Student: The target is an OB domain-containing protein from a Planctomycetota bacterium.

Target sequence: MPNNSKTYISELKDNVGQEVTLCGWLYQSRASGKIQFLIIRDGTGLCQCILEKGKVSNELFEQLKHLGQESSLAVTGTIRADERSVGGFELAVTNAKIISPATDYPIQIDERYFRLDHPEFC

Starting binder: QSIVRAFYYAAKNRDYDAMLRLAEYAEENDKDLGEQMIYIYEAVRNGDPEYTDERLDDALFIMEYMYRRHRERQ

Backbone model:
Amino acid sequence: MPNNSKTYISELKDNVGQEVTLCGWLYQSRASGKIQFLIIRDGTGLCQCILEKGKVSNELFEQLKHLGQESSLAVTGTIRADERSVGGFELAVTNAKIISPATDYPIQIDERYFRLDHPEFC
Amino acid sequence: QSIVRAFYYAAKNRDYDAMLRLAEYAEENDKDLGEQMIYIYEAVRNGDPEYTDERLDDALFIMEYMYRRHRERQ
Repeated sequence: MPNNSKTYISELKDNVGQEVTLCGWLYQSRASGKIQFLIIRDGTGLCQCILEKGKVSNELFEQLKHLGQESSLAVTGTIRADERSVGGFELAVTNAKIISPATDYPIQIDERYFRLDHPEFC
Repeated sequence: QSIVRAFYYAAKNRDYDAMLRLAEYAEENDKDLGEQMIYIYEAVRNGDPEYTDERLDDALFIMEYMYRRHRERQ
């Protein structure tokens, strides 16, 4: 079964109510209690992804809690429109896969030539 | 001030009795928010070394989100 399809954040307006997979980097996270907010970037925008304890394995929940900024990952979940969320949408996470750590280069890296913004199996 | 902000200030002041009363009240109308408040109460009361004042700001942000989502469903 090919799993190469992915949804870009700029396309989320066409996917409300559907399950999608986003691929990108962890831009920012907040965590408290049974909730984590992961903001993912993919070069076309930002998306707020909501991770609830009990909606993913406990192992995955703990891994994502400690994931470093700018690590690459794929997140899968259902899209909801929400004007108060960054980018206007949020994704209720049902699964995620950590792909690789943050970039190897300092903050001056020109993102125009950086090929890791869309990992293959996303 | 909202119940979420009241709980946040109770946590900052280490007012454990207020935290429990607010969590119990929240749970009557919003089970998920009440459970979240209990998680935070336990972390703060037990002196979790990873639960700092900065983490309380994250807790406020997340609880305000949970509160808003619940009201949208009403």

However believable, the structures and binding effects discussed here are all computed, not measured.

What does Asp58Glu, in the binder's helix 4, do?

Tutor: The starting design has no reliable docking position, so Asp58's partners are unknown. Predicted affinity falls. The mutant cannot be placed reliably either, leaving no contacts to explain why.

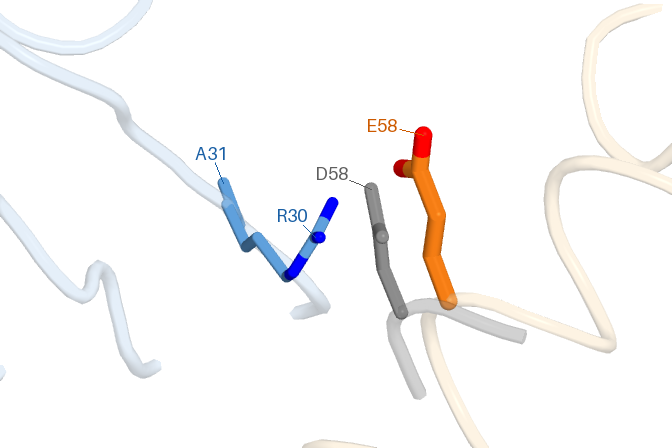
Asp58Glu near target Arg30 and Ala31, with the old side chain gray, the new one orange and target residues blue. Dashes in these pictures mark polar contacts in a single prediction; a bond that most other predictions lack is treated as absent in the text.

Student: And Arg69His, further along that helix?

Tutor: Arg69's partners are likewise unknown. The mutation is predicted to diminish binding, again without a trustworthy structure to interpret.

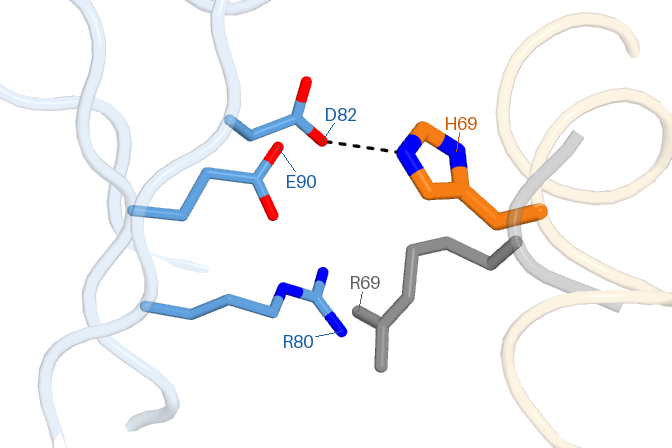
Arg69His near target Arg80, Asp82 and Glu90.

Student: What about Tyr65Trp, also in helix 4?

Tutor: Tyr65 has no assignable contacts either. Predicted affinity rises, making this the best design so far. The binder now docks, with Trp65 lying against target Phe37, Ile50 and Glu90 and hydrogen-bonding to that glutamate. The larger ring probably covers these strands' hydrophobic patch better while offering its NH to the acid.

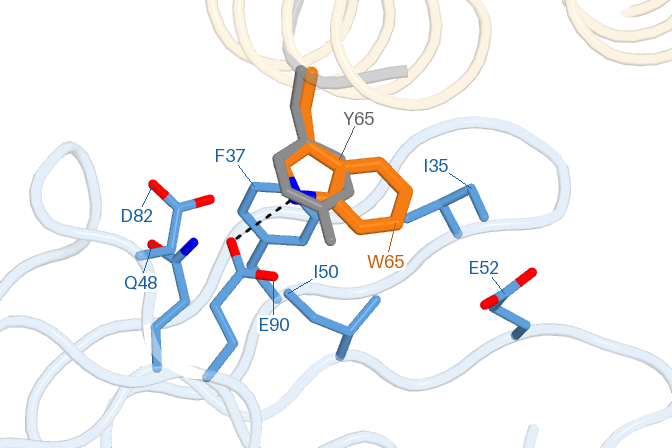
Tyr65Trp among target residues including Ile35, Phe37, Ile50 and Glu90.

Student: On that background, how does Ala59Leu fare?

Tutor: Ala59, in helix 4, just grazes target Ser32. Predicted affinity decreases, so alanine stays. The docking becomes uncertain, perhaps because leucine has too little room.

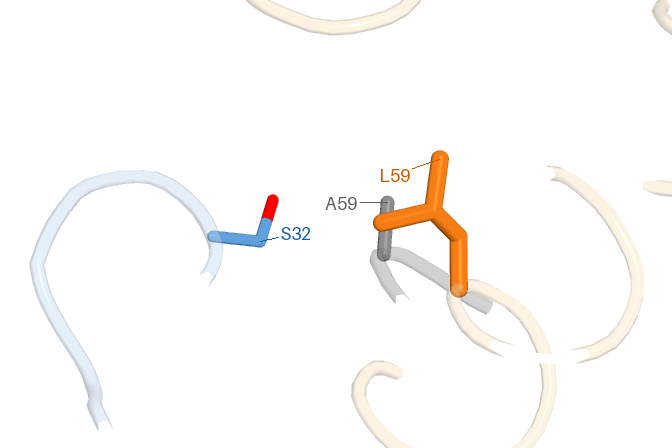
Ala59Leu beside target Ser32.

Student: What happens with Tyr51Glu?

Tutor: Tyr51, early in helix 4, hydrogen-bonds to target Ser32. The mutation is predicted to boost binding and is kept. Glu51 has no consistent target partner, so that bond appears dispensable, but the contacts don't explain the gain.

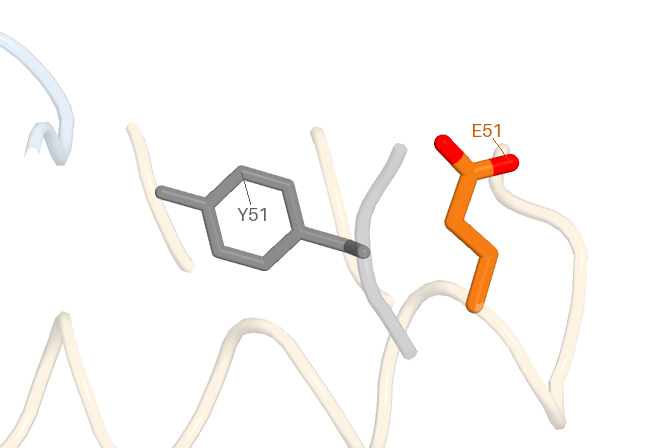
Tyr51Glu, with the old binder overlaid on the new pose and no target residue near enough to draw.

Student: And Gln36Trp, in helix 3?

Tutor: Gln36 hydrogen-bonds to the backbone of target Ser32 and Lys34, and to that serine's side chain. Predicted affinity falls sharply. The mutant has no dependable placement, suggesting that a bulky ring cannot replace the amide here.

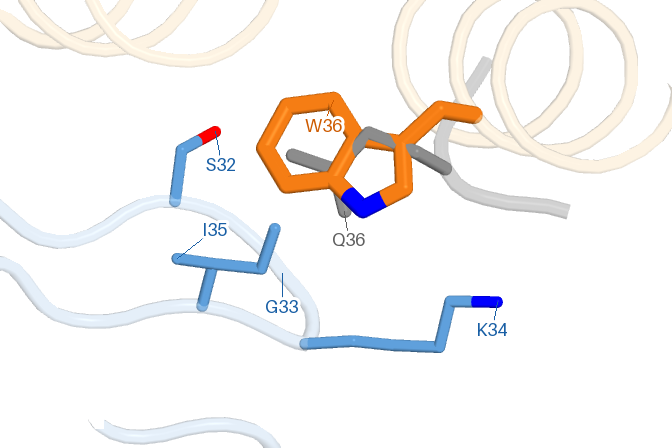
Gln36Trp beside target Ser32, Gly33, Lys34 and Ile35.

Student: What does Ile62Ala do?

Tutor: Ile62, in helix 4, rests against target Arg30, Ala31, Ser32, Ile35 and Phe37. Predicted affinity increases, and the mutation joins Tyr65Trp and Tyr51Glu. Ala62 retains only the Phe37 contact, but binder Gln36 and Tyr39 now pack against target Lys34, and binder Trp65 reaches target Ile35. A smaller side chain may let its neighbours settle closer.

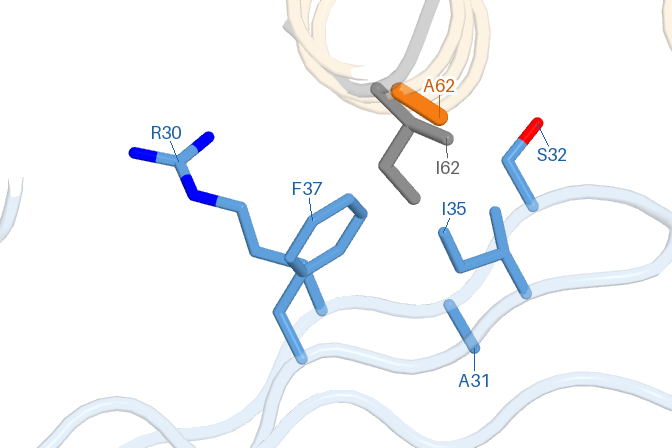
Ile62Ala with target Arg30, Ala31, Ser32, Ile35 and Phe37.

Student: How about Tyr39Arg, in helix 3?

Tutor: Tyr39 lies against the target loop at Gly33 and Lys34 and hydrogen-bonds to target Lys53. The mutation is predicted to diminish binding greatly. Arg39 still touches Gly33 but puts positive charge near Lys53, which probably repels it. Binder Gln36 and Met66 also lose their packing against Lys34, although binder Asp32 gains some.

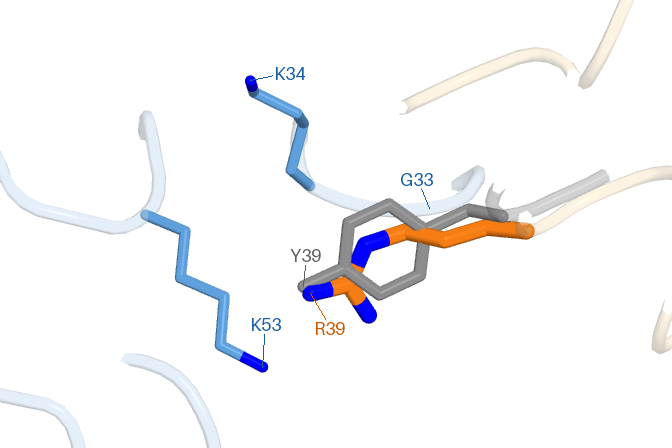
Tyr39Arg near target Gly33, Lys34 and Lys53.

Student: What about Asp32Glu+Ile40Arg, both in helix 3?

Tutor: Binder Asp32 forms a salt bridge with target Lys34 and sits near target Glu52, while Ile40 brushes target Ser32. Predicted affinity falls steeply. Arg40 hydrogen-bonds to Ser32, but Glu32 loses the bridge and remains near the like-charged Glu52. Lys34 also loses its bridge to binder Glu35, and its backbone bond and packing with binder Gln36. The loosened hold on this lysine is a likely cause, though neither mutation can be blamed alone.

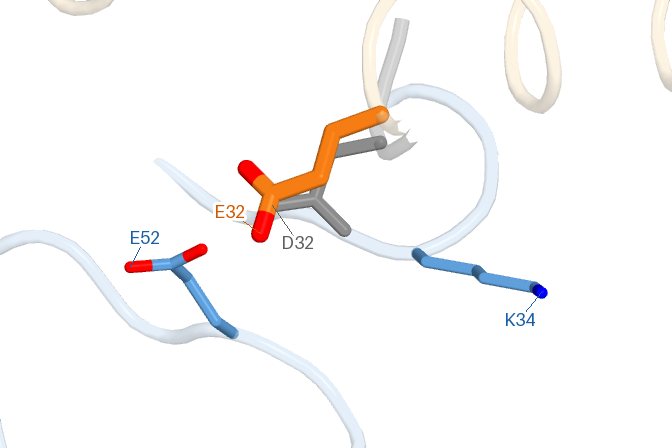
Asp32Glu near target Lys34 and Glu52.

Student: What does Arg69Lys do?

Tutor: In the best design so far, Arg69 has no persistent target contact. Predicted affinity is essentially unchanged, and arginine stays. Lys69 forms salt bridges with target Asp82 and Glu90 but approaches target Arg80, so attraction and repulsion may cancel.

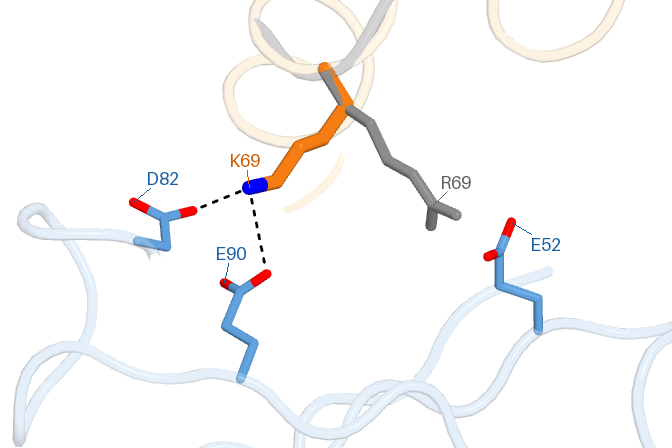
Arg69Lys with target Glu52, Asp82 and Glu90.

Student: And Glu35Gln+Ala62Pro?

Tutor: Glu35, in helix 3, pairs with the charge of target Lys34, and Ala62 touches target Phe37. Predicted affinity decreases greatly, and the docking becomes unreliable. Glutamine removes a charge and proline could distort helix 4, but this mutant cannot separate those effects.

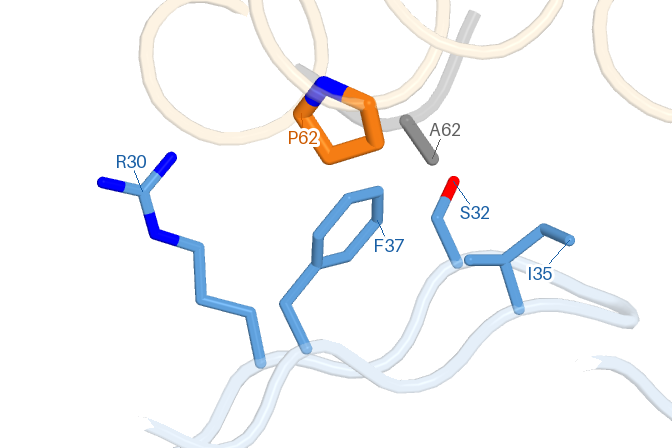
Ala62Pro with target Arg30, Ser32, Ile35 and Phe37.

Student: How does Gln36Ser fare?

Tutor: Gln36 hydrogen-bonds to target Ser32 and Lys34, and now packs against that lysine too. Predicted affinity falls. Ser36 makes no lasting contact, probably being too short despite its polarity. Binder Asp32, Tyr39 and Met66 also lose interactions with Lys34.

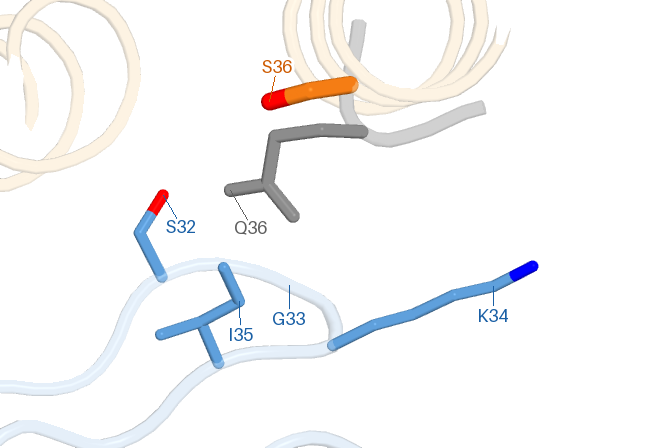
Gln36Ser beside target Ser32, Gly33, Lys34 and Ile35.

Student: What about Met66Glu, in helix 4?

Tutor: Met66 nestles against target Lys34 and Ile35. This is predicted to diminish binding severely. Glu66 still touches Ile35, but binder Gln36 loses its hydrogen bonds to target Ser32 and Lys34. Despite the nearby lysine, this spot seems to need nonpolar packing more than an opposite charge.

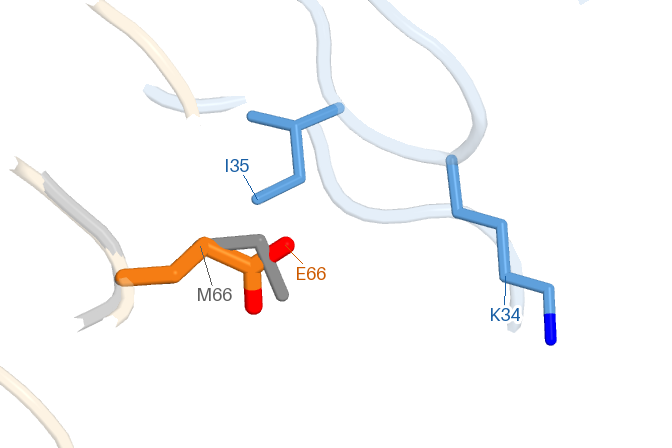
Met66Glu beside target Lys34 and Ile35.

Student: And Glu72Ile, near that helix's end?

Tutor: Glu72 forms a salt bridge with target Arg80. Predicted affinity decreases. Isoleucine only skims the arginine, so the lost charge pair is the likely cost.

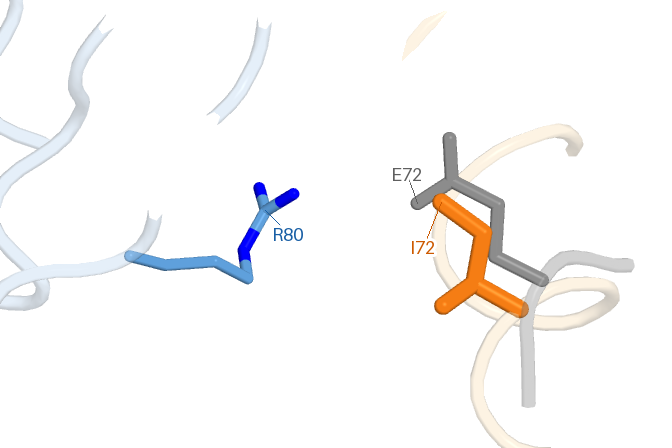
Glu72Ile beside target Arg80.

Student: What happens with Gln1Met+Tyr67Lys?

Tutor: Neither Gln1, in the N-terminal loop, nor Tyr67, in helix 4, consistently touches the target. The pair is predicted to boost binding, and both are carried forward. Neither new residue gains a steady partner, and binder Met66 loses its packing against target Ile35. The contacts don't explain the gain, and neither mutation can take sole credit.

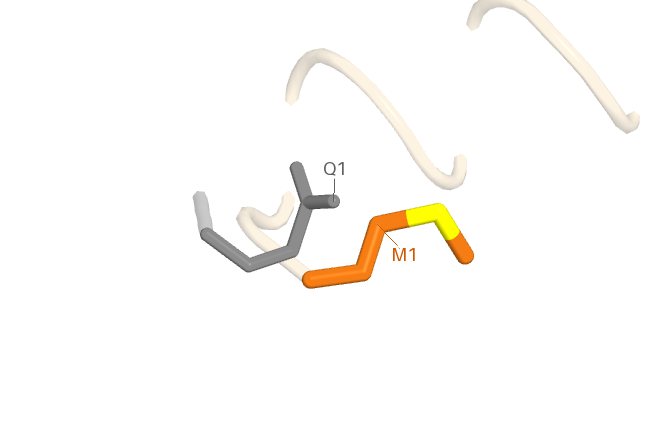
Gln1Met, with no target residue near enough to draw.

Student: What does Gln36Val do?

Tutor: Gln36 still holds target Ser32 and Lys34 through hydrogen bonds and packing. Predicted affinity falls a long way. Valine, whose side chain cannot hydrogen-bond, makes no stable contact. Binder Asp32 loses its bridge to Lys34, and binder Glu35 and Tyr39 their packing there, suggesting that glutamine positions the loop for its neighbours.

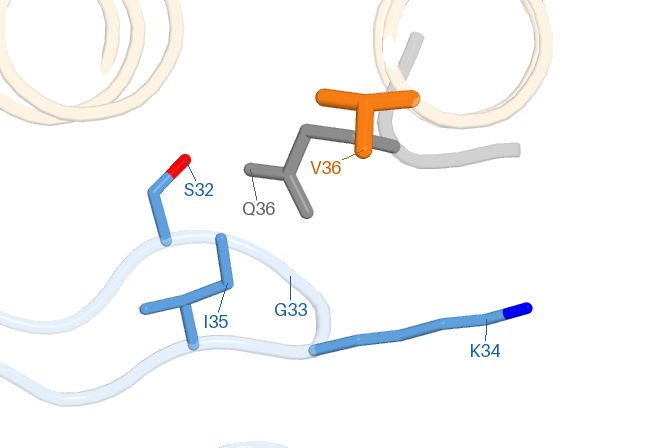
Gln36Val beside target Ser32, Gly33, Lys34 and Ile35.

Student: And Gln36Leu?

Tutor: It replaces the same glutamine, bonded to target Ser32 and Lys34. Predicted affinity decreases sharply. Leucine does rest against Ser32, but the hydrogen bonds vanish, along with the neighbouring Lys34 contacts that valine also lost. Roughly matching glutamine's size is apparently not enough without its amide.

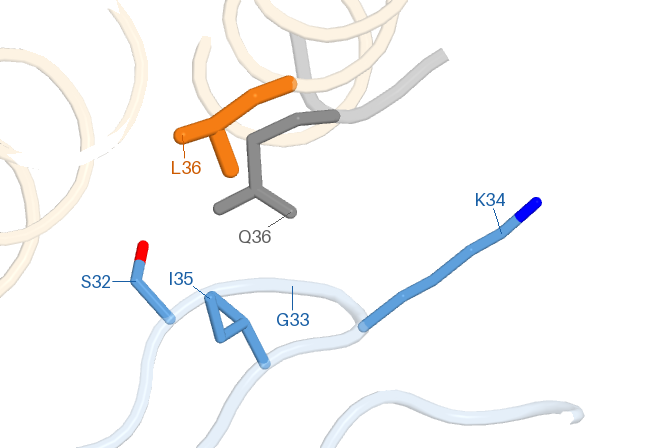
Gln36Leu beside target Ser32, Gly33, Lys34 and Ile35.

Student: How about Asp58Ser?

Tutor: Asp58 now lies against target Arg30 and forms a salt bridge with it. The mutation is predicted to diminish binding. Ser58 only brushes target Arg30, Ala31 and Ser32, so the missing bridge probably matters. Glutamate also fared worse in the undocked starting design, so charge may not be the whole story.

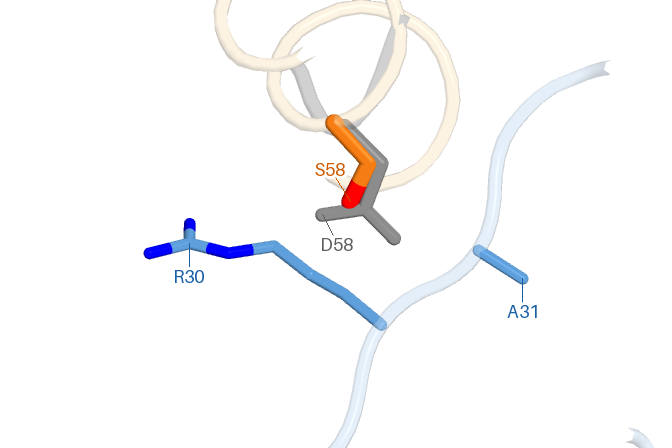
Asp58Ser near target Arg30 and Ala31.

Student: Which design is best overall?

Tutor: The one carrying Gln1Met+Tyr51Glu+Ile62Ala+Tyr65Trp+Tyr67Lys. Its predicted affinity rises far above the starting design's, and its interface is modelled with confidence.

Final binder: MSIVRAFYYAAKNRDYDAMLRLAEYAEENDKDLGEQMIYIYEAVRNGDPEETDERLDDALFAMEWMKRRHRERQ

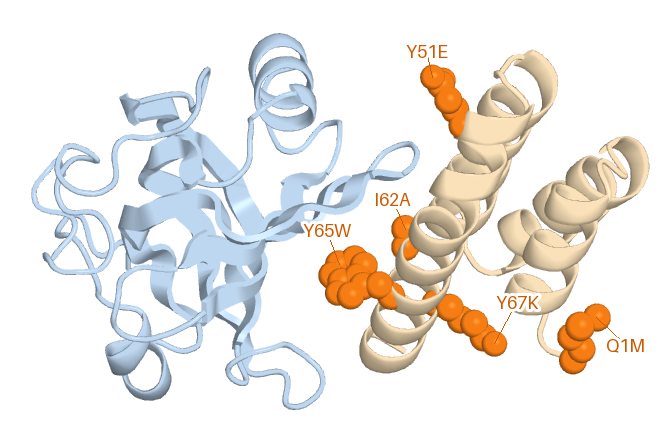
The final complex, with the target pale blue, the binder pale orange and side chains that differ from the start as orange spheres.

Student: So what does this target want from a binder?

Tutor: The predictions favor a grip by two helices. In helix 3, they favor the amide of Gln36 for bonding to target Ser32 and Lys34, the ring of Tyr39 against the target loop, and acidic Asp32 and Glu35 around target Lys34, though those acids are changed only in double mutants.

In helix 4, they favor a large aromatic, Trp65, over target Ile35, Phe37 and Ile50, with a hydrogen bond to target Glu90. Alongside it go the binder's small Ala62 and nonpolar Met66, while its unmutated Phe61 covers target Arg30 and Phe37. At the edges, binder Asp58 and Glu72 pair with target Arg30 and Arg80, respectively.

On the binder, the predictions argue against replacing Gln36, adding bulk at 59 or 62, placing positive charge at 39 or negative charge at 66, and removing the edge acids. Proline within helix 4 is also suspect.